The target was a DUF1840 domain-containing protein.

Target sequence: MPLRRPGFARPDAGLPASPNRAAQAQQDEKGIVMITFKSKAAQDLDVLKDFAVYVLGLVGKQLGERGVITHDELDHAIAKLEGAVAQAKQERAEHAGHFHEDDVDHAHHEVPPSLAQRVAPFLTMLREAKAGEADVHWGF

Starting minibinder sequence: SFDFSKLSDEEAYDLFVYLFNGGKRYFESDEELYDFLYENGFIYKEAFYFMNGEPVDGYYDENGEYIKIELSPEARDFFRRAYRVSKRRQ

The predicted pose of the binder on its target:
């Protein structure tokens, strides 16, 4: 049994030496902030803050302390997100021969996810909210 | 494989913070960090979601096909516990 601490060391090592306790403590003190998107027509969706900022930017919204995409705005938000996805798909297809072979040869089993893949849970939530004529909100 | 059941809830949260804010303290390279995340069903940290307190275990590809990420029961429990601590502290 090679492991002493949960999963930080590869099989033959004991407990990993903490190479920098000050840096460890500083990083741990930052914590993780997740943004919860809510709608009465969909399940709550928690998104890491940095990605929440990015995906809201795609639909023309700022994160802020609180916000809403009203049901009247959903068609426009969905169209913006779908447009961003379509543009990214076009650009990826134009460079596919240069990108995919290198990533597969050097990557550990995976190609980086497309924009479509990265936003799909959020886009699904917007579509569910539209179907239910409900707002999507956060920060409350 | 990694035994998440040995972690307390607070240790699970600390590891979760470490993975998302900076993994290099426990790994020699980003390759090792990516290997660790992949072996535990965690593909890309920048697009990680929770839905109703559960880690999202897949996504829809460009053709509308659902691509499932196979999380072990232990990894799923780890993310659930880390999520709960995160919400409690947030």
């Amino acid at each position: 049994m090679p492991l002493r601490r949960p999963g930080f060391a590869r099989p033959d090592a004991g407990l990993p030496a903490s190479p920098n306790r000050a840096a460890q403590a500083q990083q741990d003190e930052k914590g993780i902030v997740m943004i919860t998107f809510k709608s009465k027509a969909a399940q709550d969706l928690d998104v890491l803050k940095d990605f929440a900022v990015y995906v809201l930017g795609l639909v023309g919204k700022q994160l802020g302390e609180r916000g809403v995409i009203t049901h009247d705005e959903l068609d426009h938000a969905i169209a913006k997100l779908e447009g961003a996805v379509a543009q990214a798909k076009q650009e990826r297809a134009e460079h596919a021969g240069h990108f995919h072979e290198d990533d597969v040869d050097h990557a550990h089993h995976e190609v980086p996810p497309s924009l479509a893949q990265r936003v799909a849970p959020f886009l699904t939530m917007l579509r569910e909210a539209k179907a239910g004529e409900a707002d999507v909100h956060w920060g409350f | 494989s990694f035994d998440f059941s040995k972690l307390s809830d607070e240790e699970a949260y600390d590891l979760f913070v470490y993975l998302f804010n900076g993994g290099k303290r426990y790994f020699e390279s980003d390759e090792e960090l990516y290997d660790f995340l992949y072996e535990n069903g965690f593909i890309y940290k920048e697009a990680f979601y929770f839905m109703n307190g559960e880690p999202v275990d897949g996504y829809y590809d460009e053709n509308g096909e659902y691509i499932k990420i196979e999380l072990s029961p232990e990894a799923r429990d780890f993310f659930r516990r880390a999520y709960r601590v995160s919400k409690r502290r947030q």

All structures and outcomes were computed, and none was confirmed by experiment.

The first variant changed A to R at binder position 47, a loop site that rested against target R118. With arginine in place, predicted binding fell, and the starting design remained the parent, the best design so far. The variant could not be placed reliably on the target. A long, positive side chain may have crowded or repelled R118.

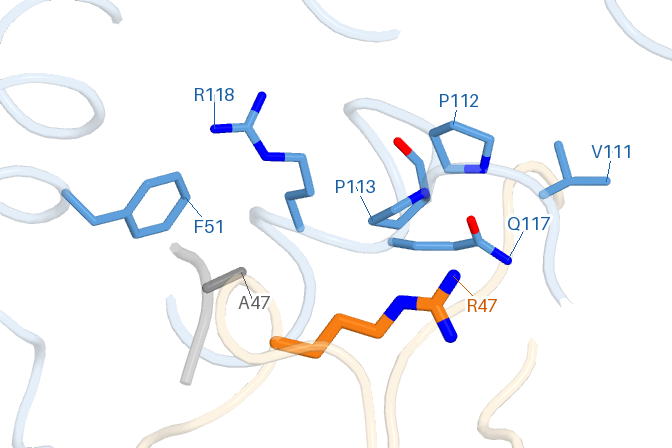
A (gray) to R (orange) at position 47, overlaid on the parent's pose, with target residues including F51, Q117 and R118 in blue. These views use one predicted model apiece and draw its polar contacts as dashes; the text goes by what most predictions agree on, which may be fewer bonds.

In the third helix, Y was changed to T at position 83. The tyrosine had packed against target M34 and D46 and hydrogen-bonded to D46. Predicted affinity declined steeply from that of the parent. No dependable binding arrangement emerged, probably because threonine, despite its hydroxyl, lacked the reach and surface of the ring.

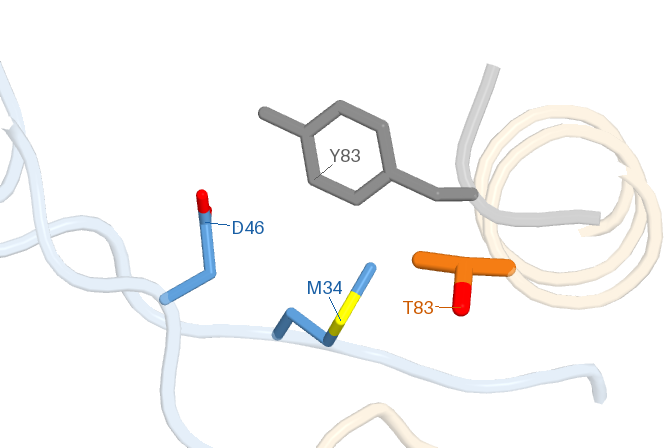
Y to T at position 83, overlaid on the parent's pose, with target M34 and D46.

The next variant combined V to E at position 17 with Y to I at position 83. V17, in the first helix, had touched target D28, G31 and I32, while Y83 had engaged target M34 and D46. Set against the parent, the variant was far inferior in modelled binding. Its placement was uncertain. Losing the tyrosine may have been enough, so the effect of the glutamate remained unknown.

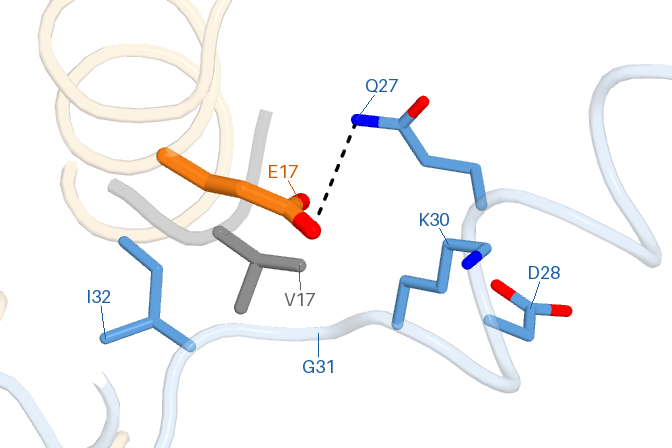
V to E at position 17, with target D28, G31 and I32.

K was changed to L at position 87, where the third-helix lysine had formed a hydrogen bond with target T36 and a salt bridge with target D46. The computed verdict was a severely impaired binder. The complex was not modelled with confidence, but leucine could form neither bond, which likely explained the loss.

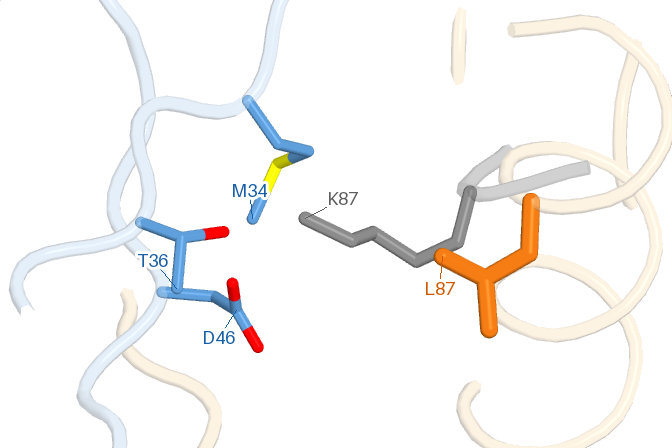
K to L at position 87, with target M34, T36 and D46.

In the first strand, Y was changed to R at position 49. The tyrosine had lain among target L45, V47, F51 and P121 and hydrogen-bonded to the backbone of target R118. The expected effect on affinity was detrimental. No trustworthy pose was obtained; a charged side chain presumably suited this hydrophobic patch poorly.

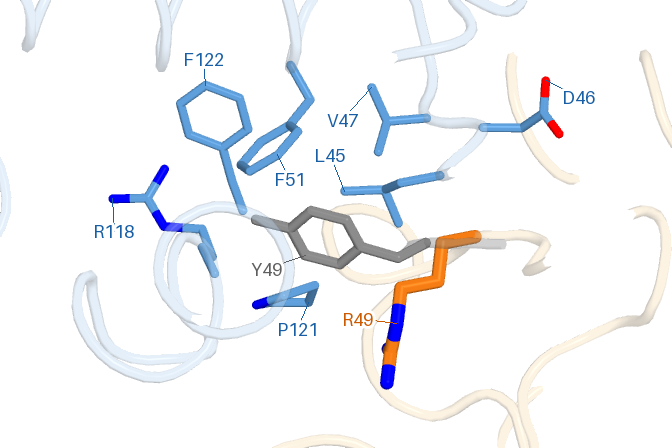
Y to R at position 49, with target L45, V47, F51, R118 and P121.

Y to L at position 38, in the second helix, was paired with E to L at loop position 46. The old residues had only grazed target E110 and F51, respectively. With both leucines in place, predicted binding stayed about level, and the parent was retained. L38 met target H108, whereas L46 had no consistent partner. The binder shifted, gaining contacts with target L48 and losing those of V17 with target D28 and G31, so gains and losses may have cancelled.

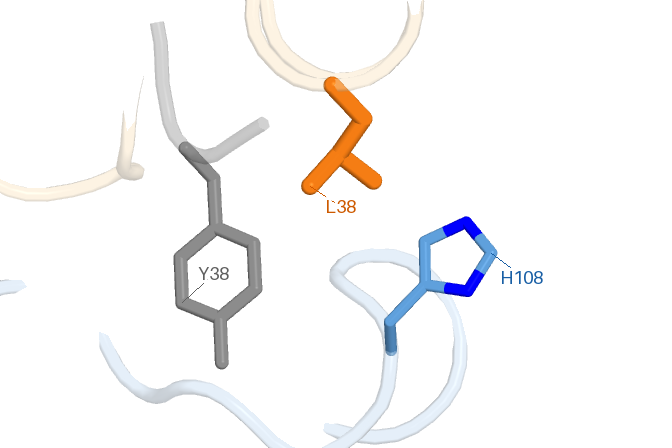
Y to L at position 38, with the parent overlaid on the new pose beside target H108.

Another variant changed I to P at loop position 43 and G to W at position 58 in the second strand. I43 had brushed target E110, and G58 had made no lasting contact. Predicted affinity improved greatly, and this variant became the parent. W58 packed against target P121 and T124, while P43 had no stable partner. In the shifted pose, binder Y49 reached target F122 and binder V56 reached target P121. Covering nonpolar surface with the large indole ring was a plausible cause, although the proline could have helped by stiffening its loop.

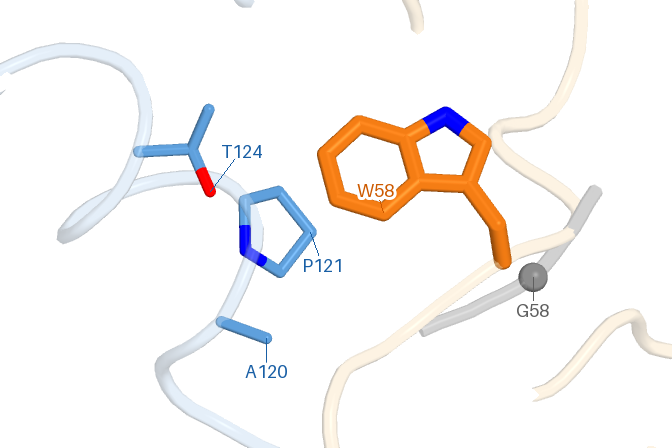
G to W at position 58, with target A120, P121 and T124.

V to A at position 17 was then combined with Q to F at position 90, the binder's C terminus. V17 had contacted target G31 and I32; Q90 had lain against target V33 and M34 and hydrogen-bonded to the M34 backbone. Compared with the parent, modelled binding was inferior. A17 scarcely reached I32, and F90 touched target E29 and V33 without the hydrogen bond. Either loss could have been responsible.

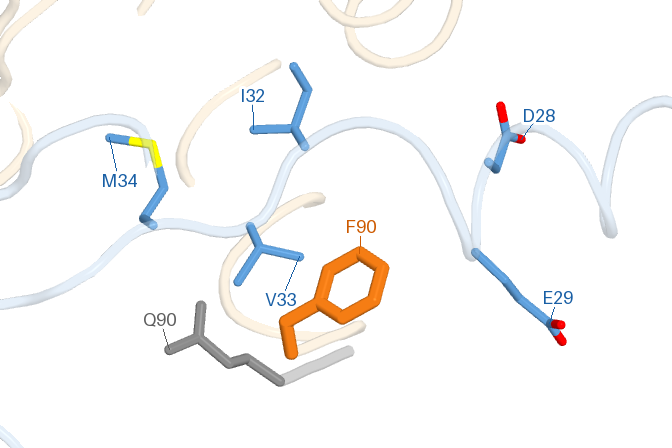
Q to F at position 90, with target E29, V33 and M34.

F to V at position 16 accompanied Q to W at position 90. F16, in the first helix, had packed against target I32 and M34, and Q90 had bonded to the M34 backbone. This variant was predicted to be a much poorer binder. V16 lost steady contact with the target, and W90 stayed against target V33 and M34 but lacked the hydrogen bond. The pose also moved, separating binder E62 from its hydrogen-bond partner, target K89. Reduced hydrophobic packing and lost hydrogen bonds may both have contributed.

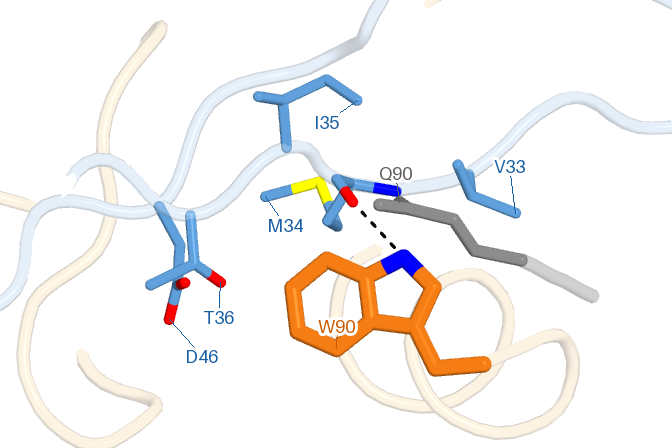
Q to W at position 90, with the parent overlaid on the new pose beside target V33 and M34.

Y to I at position 49 was tested with M to Y at loop position 51. Y49 had occupied the target patch of L45, V47, F51, P121 and F122, while M51 had touched target Q43. The predicted effect on affinity was unfavorable. I49 no longer reached L45 or F122 and lost the bond to the target R118 backbone. Y51 gained hydrogen bonds to target E128 and the Q43 backbone, but these apparently did not compensate for a less completely filled patch.

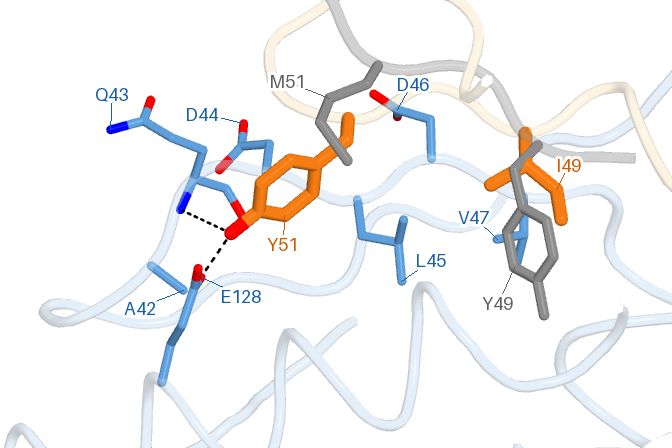
Y to I at position 49 and M to Y at position 51, with target Q43, L45, V47 and E128.

V was next changed to D at position 17, where valine had rested on target G31 and I32. With aspartate in place, predicted binding rose, and the change was carried forward. D17 kept only the I32 contact, but the binder resettled so that its Y13 and S86 also packed against I32 and its Y34 met target H109. Aspartate formed no salt bridge, suggesting an indirect benefit through the altered pose.

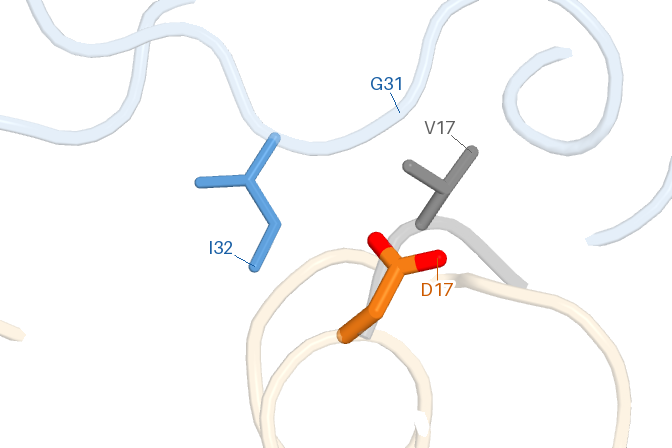
V to D at position 17, with target G31 and I32.

D to V at position 17 was coupled with Y to S at loop position 44. D17 had contacted target I32, and Y44 had only skimmed target E110 and P113. Computed affinity declined relative to the parent. V17 regained target G31 and S44 lay against P113, but binder Y13, F16 and Y34 lost packing with target I32, L48 and H109, respectively. Undoing the aspartate change probably contributed, although the serine's part was not isolated.

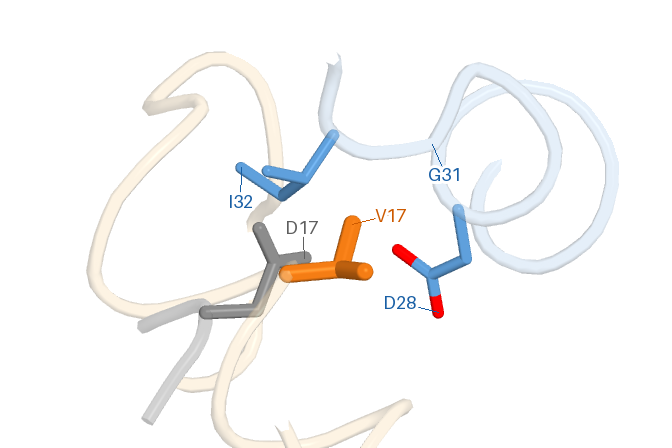
D to V at position 17, with target D28, G31 and I32.

Two loop changes followed, N to M at position 21 and E to M at position 46. N21 had lightly touched target G31, I32 and L48; in this parent, E46 had packed against target P113 and hydrogen-bonded to target Q117. Beside the parent, the variant was predicted to bind less well. M21 settled on L48, whereas M46 found no regular partner. The added hydrophobic contact may not have offset the loss of the glutamate's interactions.

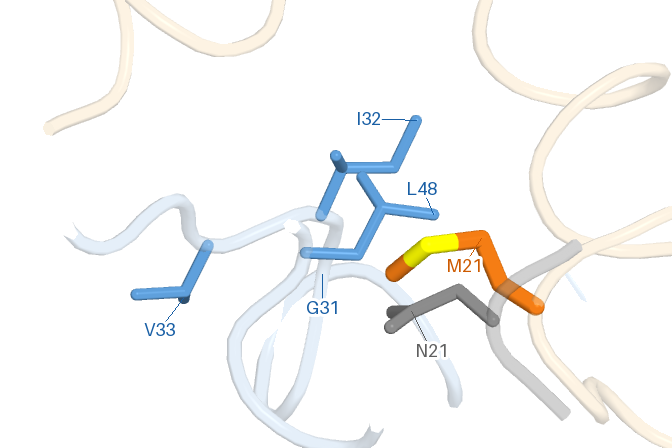
N to M at position 21, with the parent overlaid on the new pose beside target G31, I32 and L48.

S was changed to L at position 86, a third-helix site that had touched target I32. The computed verdict was a roughly equivalent binder, and serine was kept. L86 reached both I32 and target M34, but binder Y83 lost its packing against M34, and binder K87 its hydrogen bond to target T36. The larger side chain seemed to gain contact at its neighbors' expense.

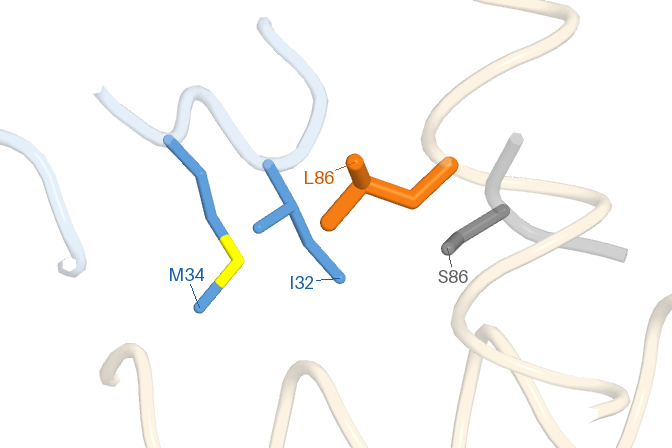
S to L at position 86, with target I32 and M34.

D was changed to F at position 17, where aspartate had lain against target I32. The expected effect on affinity was detrimental. F17 instead met target D28 and V33, and in the shifted pose binder S86 left I32 and binder Q90 left V33. The bulky ring likely disturbed the fit around this target loop.

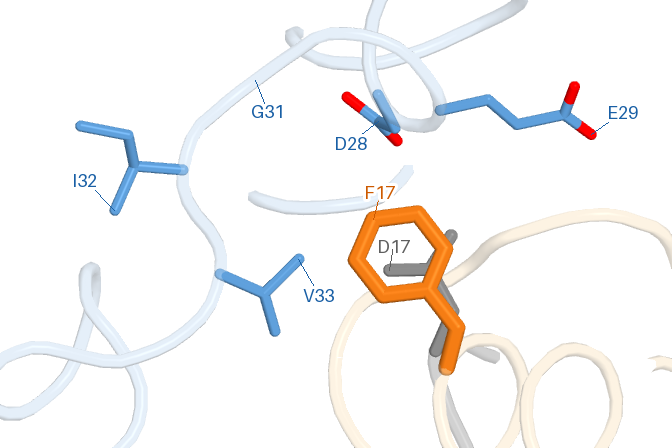
D to F at position 17, with target D28, I32 and V33.

Y to K at position 38 was joined by K to Q at loop position 45. Neither old residue had held a steady target contact in the parent. With both changes in place, predicted binding rose, and both were kept. The pose shifted, with Q45 packing against target P113 and K38 just reaching target E110. The new packing or a weak charge attraction may have helped, but the two changes were not tested separately.

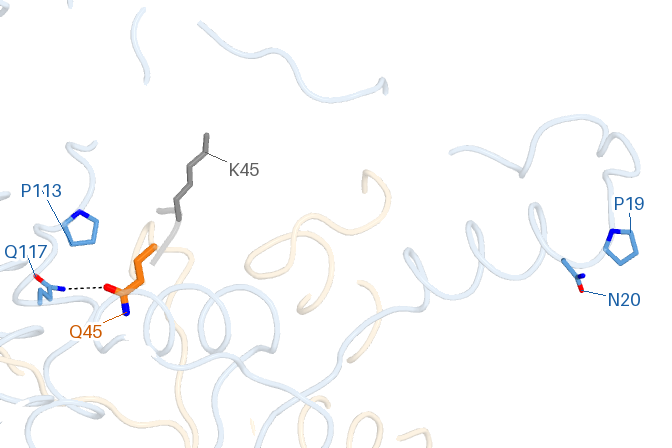
K to Q at position 45, with target P113 and Q117.

That variant was the best overall, with a confidently modelled interface and far better predicted binding than the starting design. It carried V to D at position 17, Y to K at position 38, I to P at position 43, K to Q at position 45 and G to W at position 58.

Final sequence: SFDFSKLSDEEAYDLFDYLFNGGKRYFESDEELYDFLKENGFPYQEAFYFMNGEPVDWYYDENGEYIKIELSPEARDFFRRAYRVSKRRQ

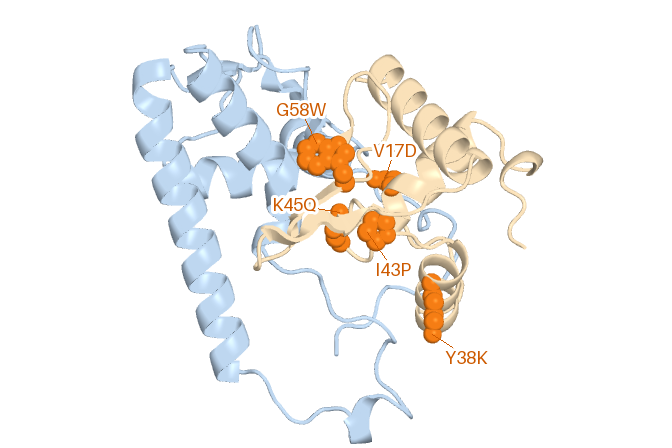
The final complex, with the target pale blue, the binder pale orange and the side chains that differ from the start as orange spheres.

Overall, the predictions favored aromatic side chains on the target's hydrophobic surfaces. Binder Y49 covered target L45, V47, F51, P121 and F122 while bonding to the R118 backbone, and W58, introduced together with P43, extended that coverage to target T124. Binder F16 lay against target I32, M34 and L48. They also favored side chains long enough to make specific polar bonds: binder Y83 and K87 to target D46, K87 to target T36, and probably Q90 to the target M34 backbone. Beside target I32, the small, polar aspartate was preferred to valine or phenylalanine at position 17, and the binder pair K38 and Q45 was favored near target E110 and P113.

The predictions argued against arginine at positions 47 and 49, smaller replacements for Y83, and leucine at position 87. On the weaker evidence of paired changes, they also discouraged shrinking F16 or Y49 and placing aromatic residues at position 90. Added hydrophobic bulk, as at positions 17 and 86, brought no predicted advantage when existing contacts were lost in exchange.